Mutating an antibody against a bacterial repeat domain

The starting design is an antibody Fv, the paired variable domains of a heavy chain (HC) and a light chain (LC), and it has no well-defined way of sitting on its target. That target comes from a repeat domain-containing protein of a Verrucomicrobiota bacterium. Every structure here is computed, and every verdict on binding is inferred from those structures rather than measured.

Target sequence: MWLNWSDSGAISHTVAPTTNKTYTATFKTQYHLTMTHGTGGTVSPMSGWKNGGTAISISAMPASGFSFTNWNGSGTGSYSGSNNPASITMGGPITETATFTHN

Starting design: VH: EVKLEESGGGLVQAGGSMKLSCVASGFTFSVKFMNWVRQSPEKGLEWVAEILSQNQNYATHYAESVKGRFSISRDDSRSTVYLQMNNLRAEDTGIYYCTRYEYEGSKMKYYWGQGTSVTVSS VL: DIVLTQSPASLAVSPGQRATISCRPSESLDGGEFYFLNWFQQKPGQPPKLLIYAASKLESGVPARFTGSGSGTDFSLNIHPMEEDDIAMYFCQQTQYIPYTFGGGTKLEIK

Backbone model:
């Protein structure tokens, strides 16, 4: 296993050898996706590390009595607008915030 | 009512080309994603391509099996999505559906056309 | 790509009994408070019809005898009581990651 580390949300893994075995190391860049929302609903997926270059669907689900308004995204590959779901591509660290309005 | 109507399928020789169309109505086409999904007895349901709306610069994504051979496009003034299929192979044989989905409030809406049949002969 | 392994490939159930279909993603679909996992029914000569979305939410107009459940890497569709109208192919689908992928399908028959 490669050790991951972050550079603006990127990490890599390193395998620590504990025996005389031969290790084949594989690493991949990950970026952090931060998913947040205002009052009145929930979002998916949850925040976490995602493989770089991955295309991800994000969705907002309003609570009873609320309507989804928009996404406000920042970072390379983010989405801002009213599509639900929306598509993002992990080109770096991304933050996506869903806004809901009371009916 | 949302309607999706595919056309342009038929019989084609391997190595040939074909362009499918899907005319959409009943929603604001210009702001919505559109997808193609195909179905064959051997592979079942297989997502083929998507095209995003103008505010994401009409970005496209493709299944690996069709990259470099298929091209998805759209004409928002005609509410139509297209699938240009080049260098067709027998494995591309199937029924091609135009689809879209979204959440309206807390409910999902998932729409399929009736499909258009593509047969690639060797 | 996320592979959805559906089982069984074929299932025969007596009317009134319970049918259970499994869908196992190759990677966890942990999506926070809901999952991008759908179930479709398909009858011959027709396009697929959405039954269940977000793993467990029932689509409008679908009978309550259809139930979806599960999380992570283990999802199921349950039909109880089984009726003759339920003879069809059933597919799961994930829409969390591109490429979107479908399970291989389950043929459901009357025993």
């Amino acid at each position: 296993m490669w050790l991951n580390w972050s550079d603006s949300g990127a990490i890599s893994h390193t395998v620590a050898p504990t025996t005389n075995k031969t290790y084949t190391a594989t690493f991949k860049t990950q970026y952090h996706l931060t998913m947040t929302h205002g009052t009145g609903g929930t979002v998916s997926p949850m925040s976490g590390w995602k493989n770089g270059g991955t295309a991800i669907s994000i969705s907002a689900m309003p609570a009873s009595g609320f309507s989804f308004t928009n996404w406000n995204g920042s970072g390379t590959g983010s989405y801002s607008g009213s599509n639900n779901p929306a598509s993002i591509t992990m080109g770096g660290p991304i933050t996506e915030t869903a806004t809901f309005t009371h009916n | 009512e949302v309607k999706l109507e595919e056309s342009g399928g038929g019989l084609v020789q391997a190595g040939g080309s074909m362009k499918l169309s899907c005319v959409a109505s009943g929603f604001t086409f210009s702001v919505k994603f559109m997808n193609w999904v195909r179905q064959s007895p051997e592979k079942g349901l297989e997502w083929v391509a998507e095209i995003l709306s103008q505010n994401q610069n009409y970005a496209t994504h493709y299944a690996e099996s069709v990259k470099g051979r298929f091209s998805i496009s759209r004409d928002d003034s005609r509410s139509t999505v297209y699938l240009q299929m080049n260098n067709l192979r027998a494995e591309d044989t199937g029924i091609y559906y135009c689809t879209r989905y979204e959440y309206e409030g807390s409910k999902m809406k998932y729409y399929w056309g009736q499909g258009t049949s593509v047969t690639v002969s060797s | 790509d996320i592979v959805l392994t559906q089982s069984p490939a074929s299932l025969a159930v007596s009317p009134g009994q319970r049918a259970t279909i499994s869908c196992r993603p190759s990677e966890s679909l942990d999506g926070g408070e809901f999952y991008f996992l759908n179930w479709f029914q398909q009858k011959p000569g027709q396009p697929p019809k959405l039954l269940i979305y977000a793993a467990s939410k029932l689509e409008s107009g679908v009978p309550a005898r259809f139930t979806g459940s599960g999380s992570g890497t283990d999802f199921s569709l349950n039909i109880h009581p089984m009726e003759e109208d339920d003879i069809a192919m059933y597919f799961c689908q994930q829409t969390q990651y591109i490429p979107y992928t479908f399970g291989g399908g389950t043929k459901l028959e009357i025993k």

Antibody residues carry an HC or LC label and are numbered sequentially along each chain, not by an antibody numbering scheme. The CDRs are the antibody's binding loops. Each mutant is built on the best design so far, the incumbent, and compared with it.

The first mutant has aspartate in place of LC Lys57, in CDR-L2. With the pose unsettled, the lysine has no known partner. Introducing this charge reversal lowers the predicted affinity for the target. The mutant's pose is just as uncertain, so no particular contact can be blamed.

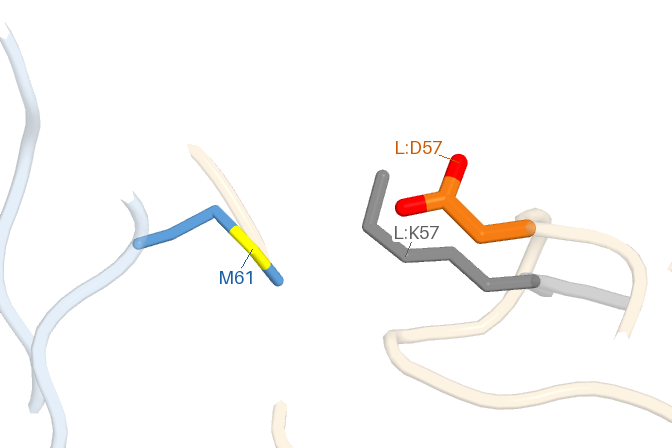
Aspartate in place of LC Lys57 with target Met61; in the close-ups, old side chains are gray, new ones orange and target residues blue. Dashes in these pictures mark polar contacts in a single prediction; a bond that most other predictions lack is treated as absent in the text.

The next mutant combines glutamine in place of HC Asn55, leucine in place of LC Phe34, glutamate in place of LC Phe36 and asparagine in place of LC Thr95. None of the old residues has a dependable contact. Against the incumbent, predicted binding is weaker. CDR-L1 gives up two aromatic rings, but without a settled pose their part cannot be separated from the rest.

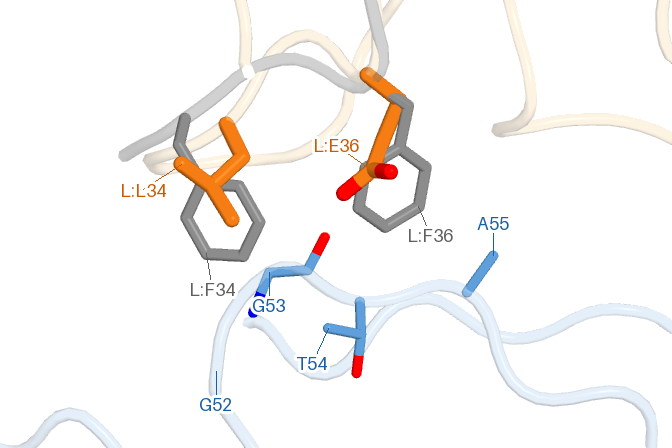
Leucine in place of LC Phe34 and glutamate in place of LC Phe36, with target Gly52, Gly53, Thr54 and Ala55 and the old binder overlaid on the new pose.

In CDR-L3, lysine in place of LC Tyr97 exchanges a ring with no established partner for a flexible, positive chain. The prediction classes this mutant as affinity-reducing. Its placement stays unresolved and offers no explanation.

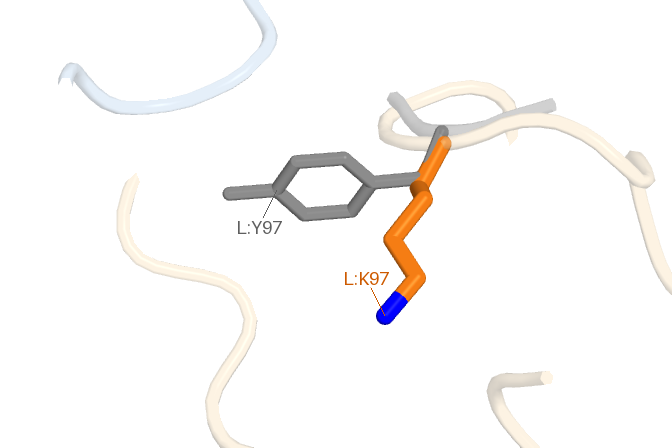
Lysine in place of LC Tyr97, with the old binder overlaid on the new pose and no target residue near enough to draw.

Phenylalanine in place of the same LC Tyr97 keeps the ring and removes only the hydroxyl. Under this mutation, modelled binding is worse. The hydroxyl may be useful, though the pose remains too uncertain to show how.

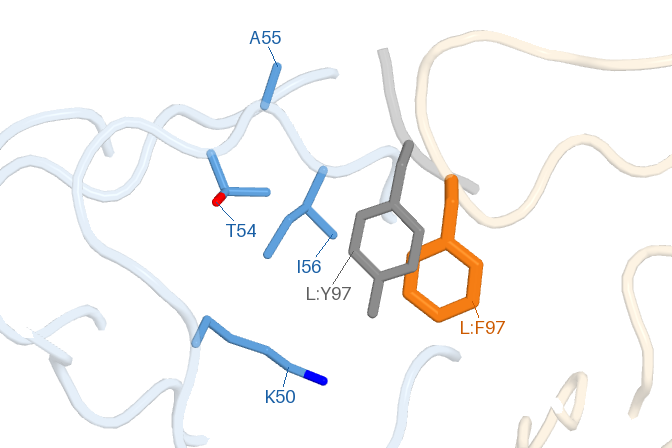
Phenylalanine in place of LC Tyr97, with target Lys50, Thr54, Ala55 and Ile56.

Tryptophan in place of HC Phe33 enlarges a CDR-H1 aromatic whose contacts are so far unknown. Introducing it lowers the expected affinity. The extra surface does not settle the antibody on the target.

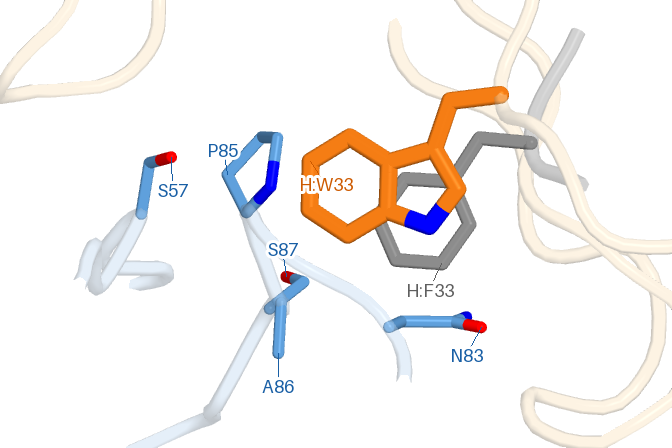
Tryptophan in place of HC Phe33, with target Ser57, Asn83, Pro85, Ala86 and Ser87.

Histidine in place of LC Ile98 puts a polar ring into CDR-L3, replacing a hydrophobic side chain with no assigned partner. Compared with the incumbent, this mutant is predicted to bind more weakly. Again there are no trustworthy contacts to say why.

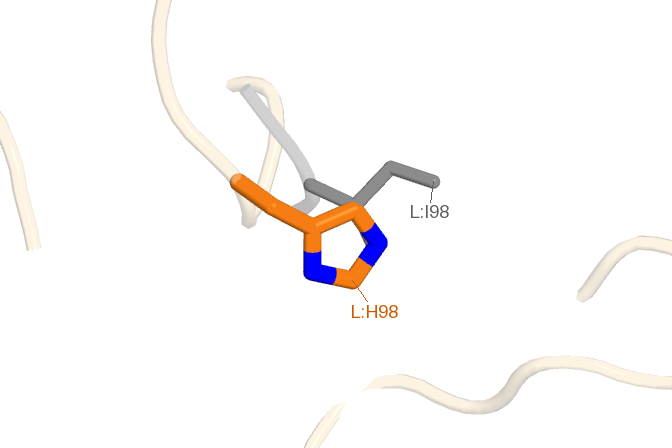
Histidine in place of LC Ile98, with the old binder overlaid on the new pose and no target residue within drawing range.

Another mutant carries leucine in place of each of HC Phe33, HC Asn55 and LC Asp30, plus threonine in place of LC Gly31, all positions without defined contacts. Its computed classification is affinity-reducing. No clear pose emerges, and the loss belongs to the group as a whole.

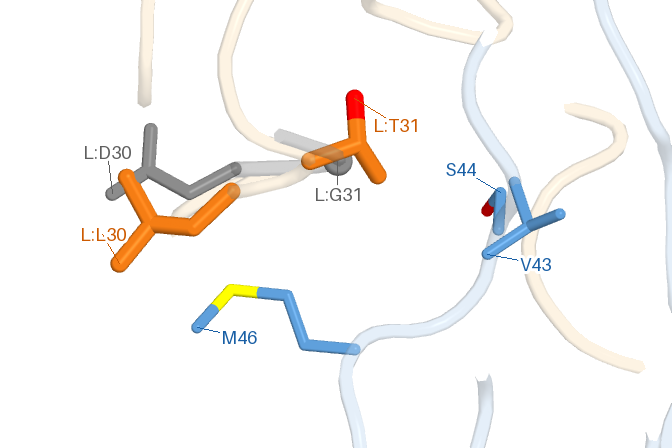
Threonine in place of LC Gly31 and leucine in place of LC Asp30, with target Val43, Ser44 and Met46 and the old binder overlaid on the new pose.

Leucine in place of LC Gly31, on its own, adds a side chain to CDR-L1 where there is neither a side chain nor a known contact. Under this mutation, predicted binding is essentially unaffected. The pose is still undetermined, and the starting design remains the incumbent.

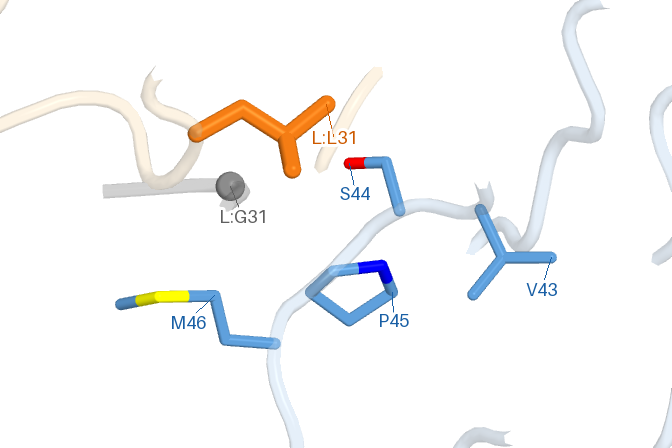
Leucine in place of LC Gly31, with target Val43, Ser44, Pro45 and Met46.

In CDR-H3, histidine in place of HC Tyr101 substitutes a smaller ring for one with no reliable contact. Introducing it raises the predicted affinity by a large margin. The antibody now takes a defined pose, with the histidine resting against Pro85 in a target loop. Perhaps the smaller ring lets CDR-H3 settle where tyrosine does not, since that contact alone seems too modest to explain the gain. This mutant becomes the incumbent.

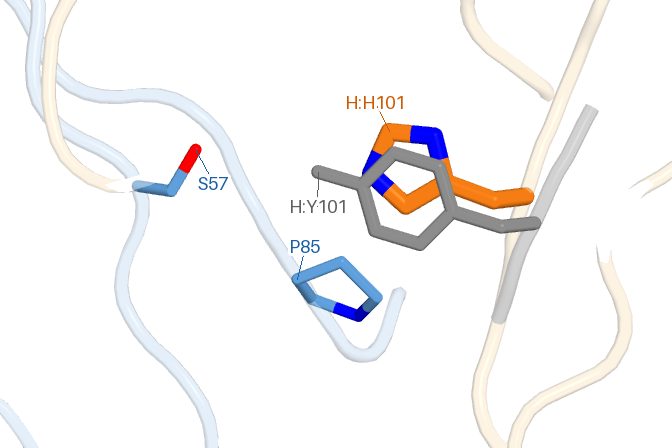
Histidine in place of HC Tyr101, with target Ser57 and Pro85.

The following mutant has asparagine in place of HC Ser53, phenylalanine in place of HC Tyr103, leucine in place of LC Phe36 and glutamate in place of LC Tyr97. HC Ser53 has no consistent partner. HC Tyr103 lies against target Met61, Asn84 and Pro85, with a backbone hydrogen bond to Asn84. LC Phe36 covers target Ser44, Pro45 and Ser57 through Ser59, while LC Tyr97 hydrogen-bonds to target Lys50 and leans on Thr54 and Ile56. Against the incumbent, modelled binding is stronger, and the whole set is carried forward.

HC Asn53 now hydrogen-bonds to target Asn83, and HC Phe103 sits against target Ser59 and Met61. The new light-chain residues touch less: LC Leu36 meets target Ser59, and LC Glu97 only grazes target Thr54 through Ile56. Elsewhere, HC Phe33 reaches target Asn83, and HC Asn55 both rests on and hydrogen-bonds to target Tyr79. Backbone hydrogen bonds from HC Val31 to target Asn83 and from LC Thr95 to target Ser57 disappear, as does the contact of HC His101 with target Pro85. A better polar fit for CDR-H2 may outweigh these losses, but no single mutation can take the credit.

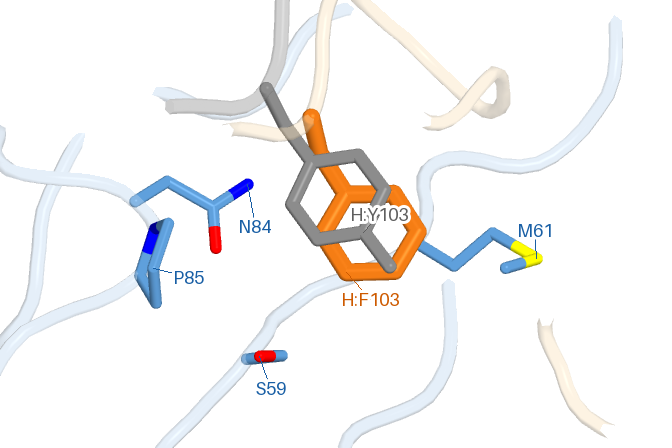
Phenylalanine in place of HC Tyr103, with target Ser59, Met61, Asn84 and Pro85.

Tryptophan in place of LC Gly32 puts the largest side chain at a CDR-L1 position that only brushes target Met46. The prediction classes this mutant as affinity-enhancing. The indole settles against target Met35, Val43, Met46 and Ser47, probably covering a mostly hydrophobic patch that glycine leaves exposed. LC Asp30 also closes up against target Met46, and HC Asn55 gains a hydrogen bond to target Asn83, while LC Phe34 leaves target Ala60. The tryptophan joins the incumbent.

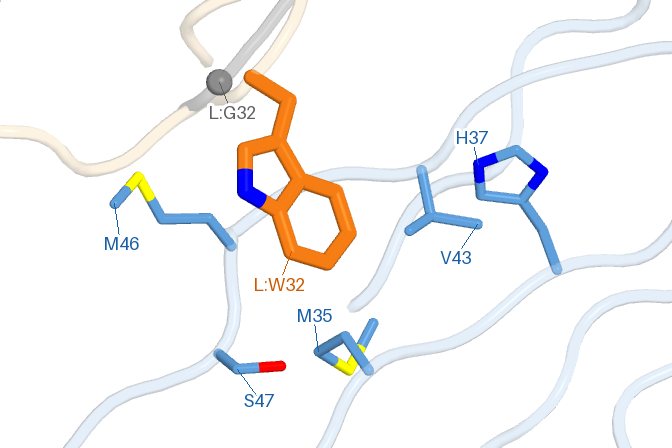
Tryptophan in place of LC Gly32, with target Met35, His37, Val43, Met46 and Ser47.

Next door, leucine in place of LC Gly31 returns in this new setting, where the glycine lightly touches target Ser44 and Met46. Under this mutation, predicted binding is far worse. The leucine merely skims target Met46, and LC Asp30 loses its backbone hydrogen bond to that residue. HC Asn55 gives up its packing with target Tyr79 and its bond to Asn83, though HC Val31 regains a backbone bond to target Asn83. Glycine probably permits a loop shape that matters only once CDR-L1 is seated, which would explain why the same mutation was neutral earlier.

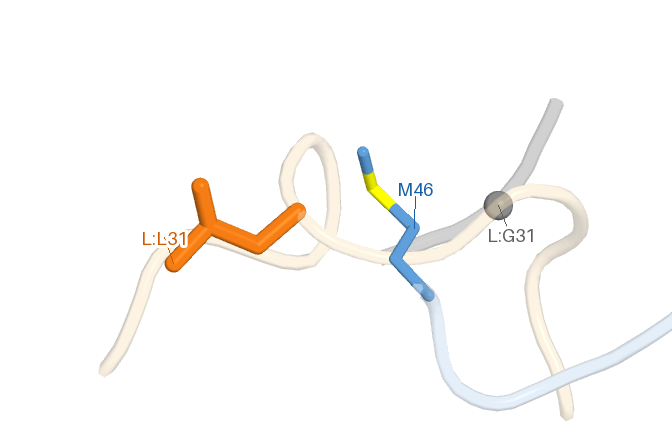
Leucine in place of LC Gly31, with target Met46 and the old binder overlaid on the new pose.

Tyrosine in place of LC Leu36 restores a ring where the leucine rests against target Ser59. Introducing it sharply lowers the computed affinity. Locally the tyrosine looks productive: it hydrogen-bonds to the backbone of target Ser44, Ser57 and Ser59 and to the Ser59 side chain, and lies against Ser44 and Pro45. Across the interface, however, HC Phe33 shifts from target Asn83 to Pro85, HC Gln56 replaces HC Asn55 in bonding to target Asn83, and HC Phe103 leaves target Ser59. The bulkier residue may buy its own contacts by nudging the heavy chain out of position.

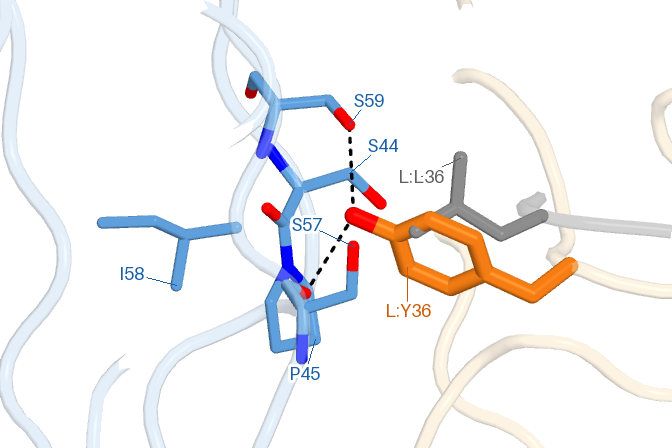
Tyrosine in place of LC Leu36, with target Ser44, Pro45, Ser57, Ile58 and Ser59.

The next mutant combines tryptophan in place of HC Phe33, isoleucine in place of HC Asn53, glycine in place of LC Asp30 and tyrosine in place of LC Phe34. HC Phe33 touches target Asn83 and Ala86, and HC Asn53 hydrogen-bonds to target Asn83. LC Asp30 lies against target Met46, pairs with its backbone and forms a salt bridge with target Lys50. LC Phe34 spans target Thr42 through Ser44, Ser59 and Met61, with a backbone bond to Ser44. Relative to the incumbent, expected binding is much weaker, and the defined pose is gone. Isoleucine cannot supply the side-chain hydrogen bond, nor glycine the salt bridge, but the enlarged rings could also be responsible.

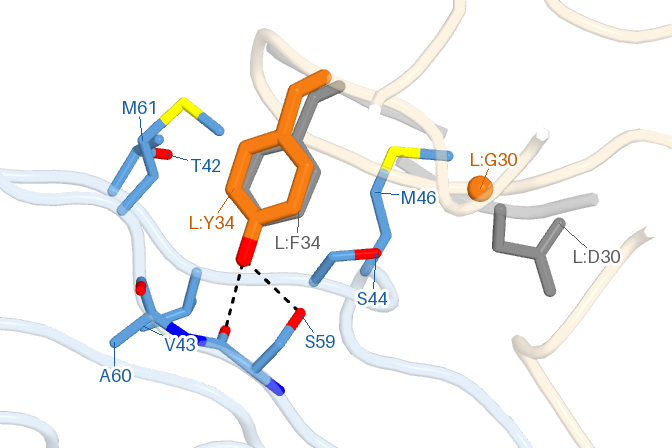
Tyrosine in place of LC Phe34 and glycine in place of LC Asp30, with target Thr42, Val43, Ser44, Met46, Ser59, Ala60 and Met61.

Alanine in place of LC Glu97 trims a side chain that, in the incumbent, lies along target Thr54 and Ile56. The modelled classification is affinity-reducing. Alanine makes only faint contact with target Ala55. HC Leu52 also loses target Ser87, and the bond to target Asn83 again passes from HC Asn55 to HC Gln56, suggesting that a small change in CDR-L3 can alter how the heavy chain sits.

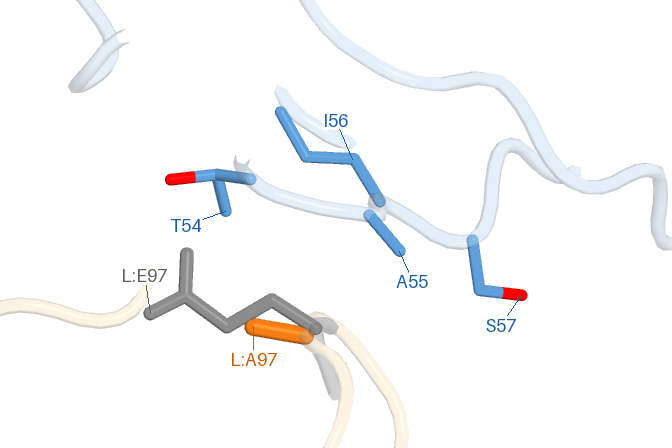
Alanine in place of LC Glu97, with target Thr54, Ala55, Ile56 and Ser57.

Threonine in place of LC Glu97 offers a short, uncharged polar group to the same target strand. Under this mutation, predicted binding is about the same, and the incumbent keeps its glutamate. Threonine only grazes target Thr54 and Ala55, but the other contacts hold. The negative charge therefore seems dispensable, and the direct contacts do not explain why threonine fares better than alanine.

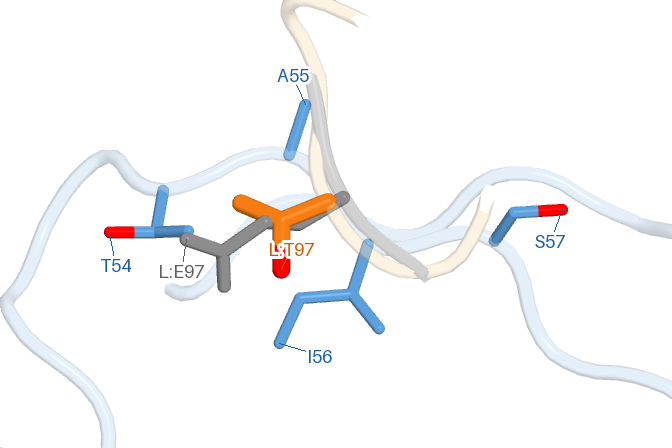
Threonine in place of LC Glu97, with target Thr54, Ala55, Ile56 and Ser57.

A further mutant has asparagine in place of HC Leu52, glutamate in place of HC Gly105, glycine in place of LC Gln96 and leucine in place of LC Tyr100. HC Leu52 rests on target Ser87, and HC Gly105 brushes target Ala60 and Pro62. LC Gln96 lies against target Pro45 and pairs backbones with target Ser57, which LC Tyr100 just reaches. Introducing these mutations greatly lowers the predicted affinity.

The new residues make only glancing contacts: HC Asn52 with target Ser87, HC Glu105 with target Pro62 and Ser67, and LC Gly96 with target Ser57. LC Leu100 has no stable partner, and HC Asn55 loses its hold on target Tyr79 and its bond to Asn83. Gains by HC Glu50, His101 and Phe103, at target Ser87, Pro85 and Asn84 respectively, apparently cannot compensate. The culprit within the group is unknown.

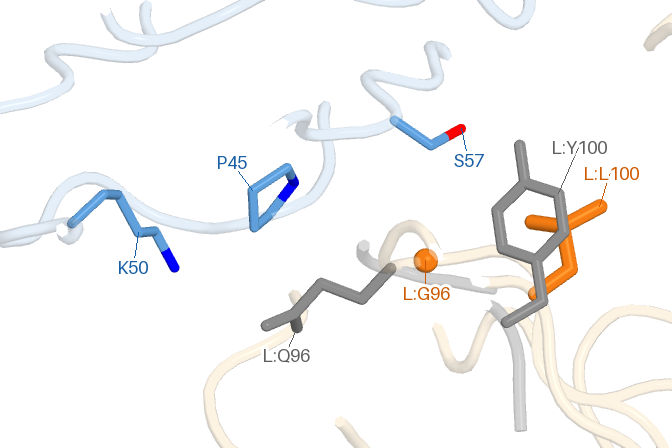
Glycine in place of LC Gln96 and leucine in place of LC Tyr100, with target Pro45, Lys50 and Ser57.

The best design overall is the incumbent that gained LC Trp32, which also carries HC Asn53, His101 and Phe103 and LC Leu36 and Glu97. It has a confidently modelled interface and is predicted to bind far better than the starting design.

Final design: VH: EVKLEESGGGLVQAGGSMKLSCVASGFTFSVKFMNWVRQSPEKGLEWVAEILNQNQNYATHYAESVKGRFSISRDDSRSTVYLQMNNLRAEDTGIYYCTRHEFEGSKMKYYWGQGTSVTVSS VL: DIVLTQSPASLAVSPGQRATISCRPSESLDGWEFYLLNWFQQKPGQPPKLLIYAASKLESGVPARFTGSGSGTDFSLNIHPMEEDDIAMYFCQQTQEIPYTFGGGTKLEIK

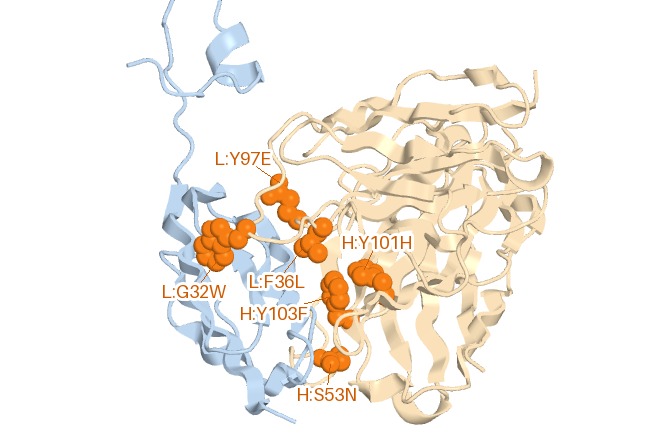
The whole final complex, with the target in pale blue, the binder in pale orange and side chains that differ from the start as orange spheres.

For this target, the predictions favor hydrophobic cover from CDR-L1: a large aromatic at LC 32 over target Met35, Val43 and Met46, with flexible LC Gly31 beside it. The favored design also keeps LC Phe34 across the target strands and acidic LC Asp30 opposite target Lys50. CDR-L3 pairs with the target backbone, through LC Gln96 at Ser57 and LC Ile98 at Ala55, and either glutamate or threonine serves at LC 97.

On the heavy chain, the predictions favor histidine over tyrosine at HC 101, even though it keeps no direct contact. HC Phe103 covers target Met61 and bonds to the backbone of target Asn84, while the amides of HC Asn53, Asn55 and Gln56 engage target Tyr79, Asn83 and Ser87. These roles are read from the modelled interface rather than from single mutations.

In this pose, the predictions argue against leucine at LC 31, tyrosine at LC 36 and alanine at LC 97. Each costs the hydrogen bond between HC Asn55 and target Asn83, so a new side chain is best judged by whether both chains stay seated, however good its own contacts look.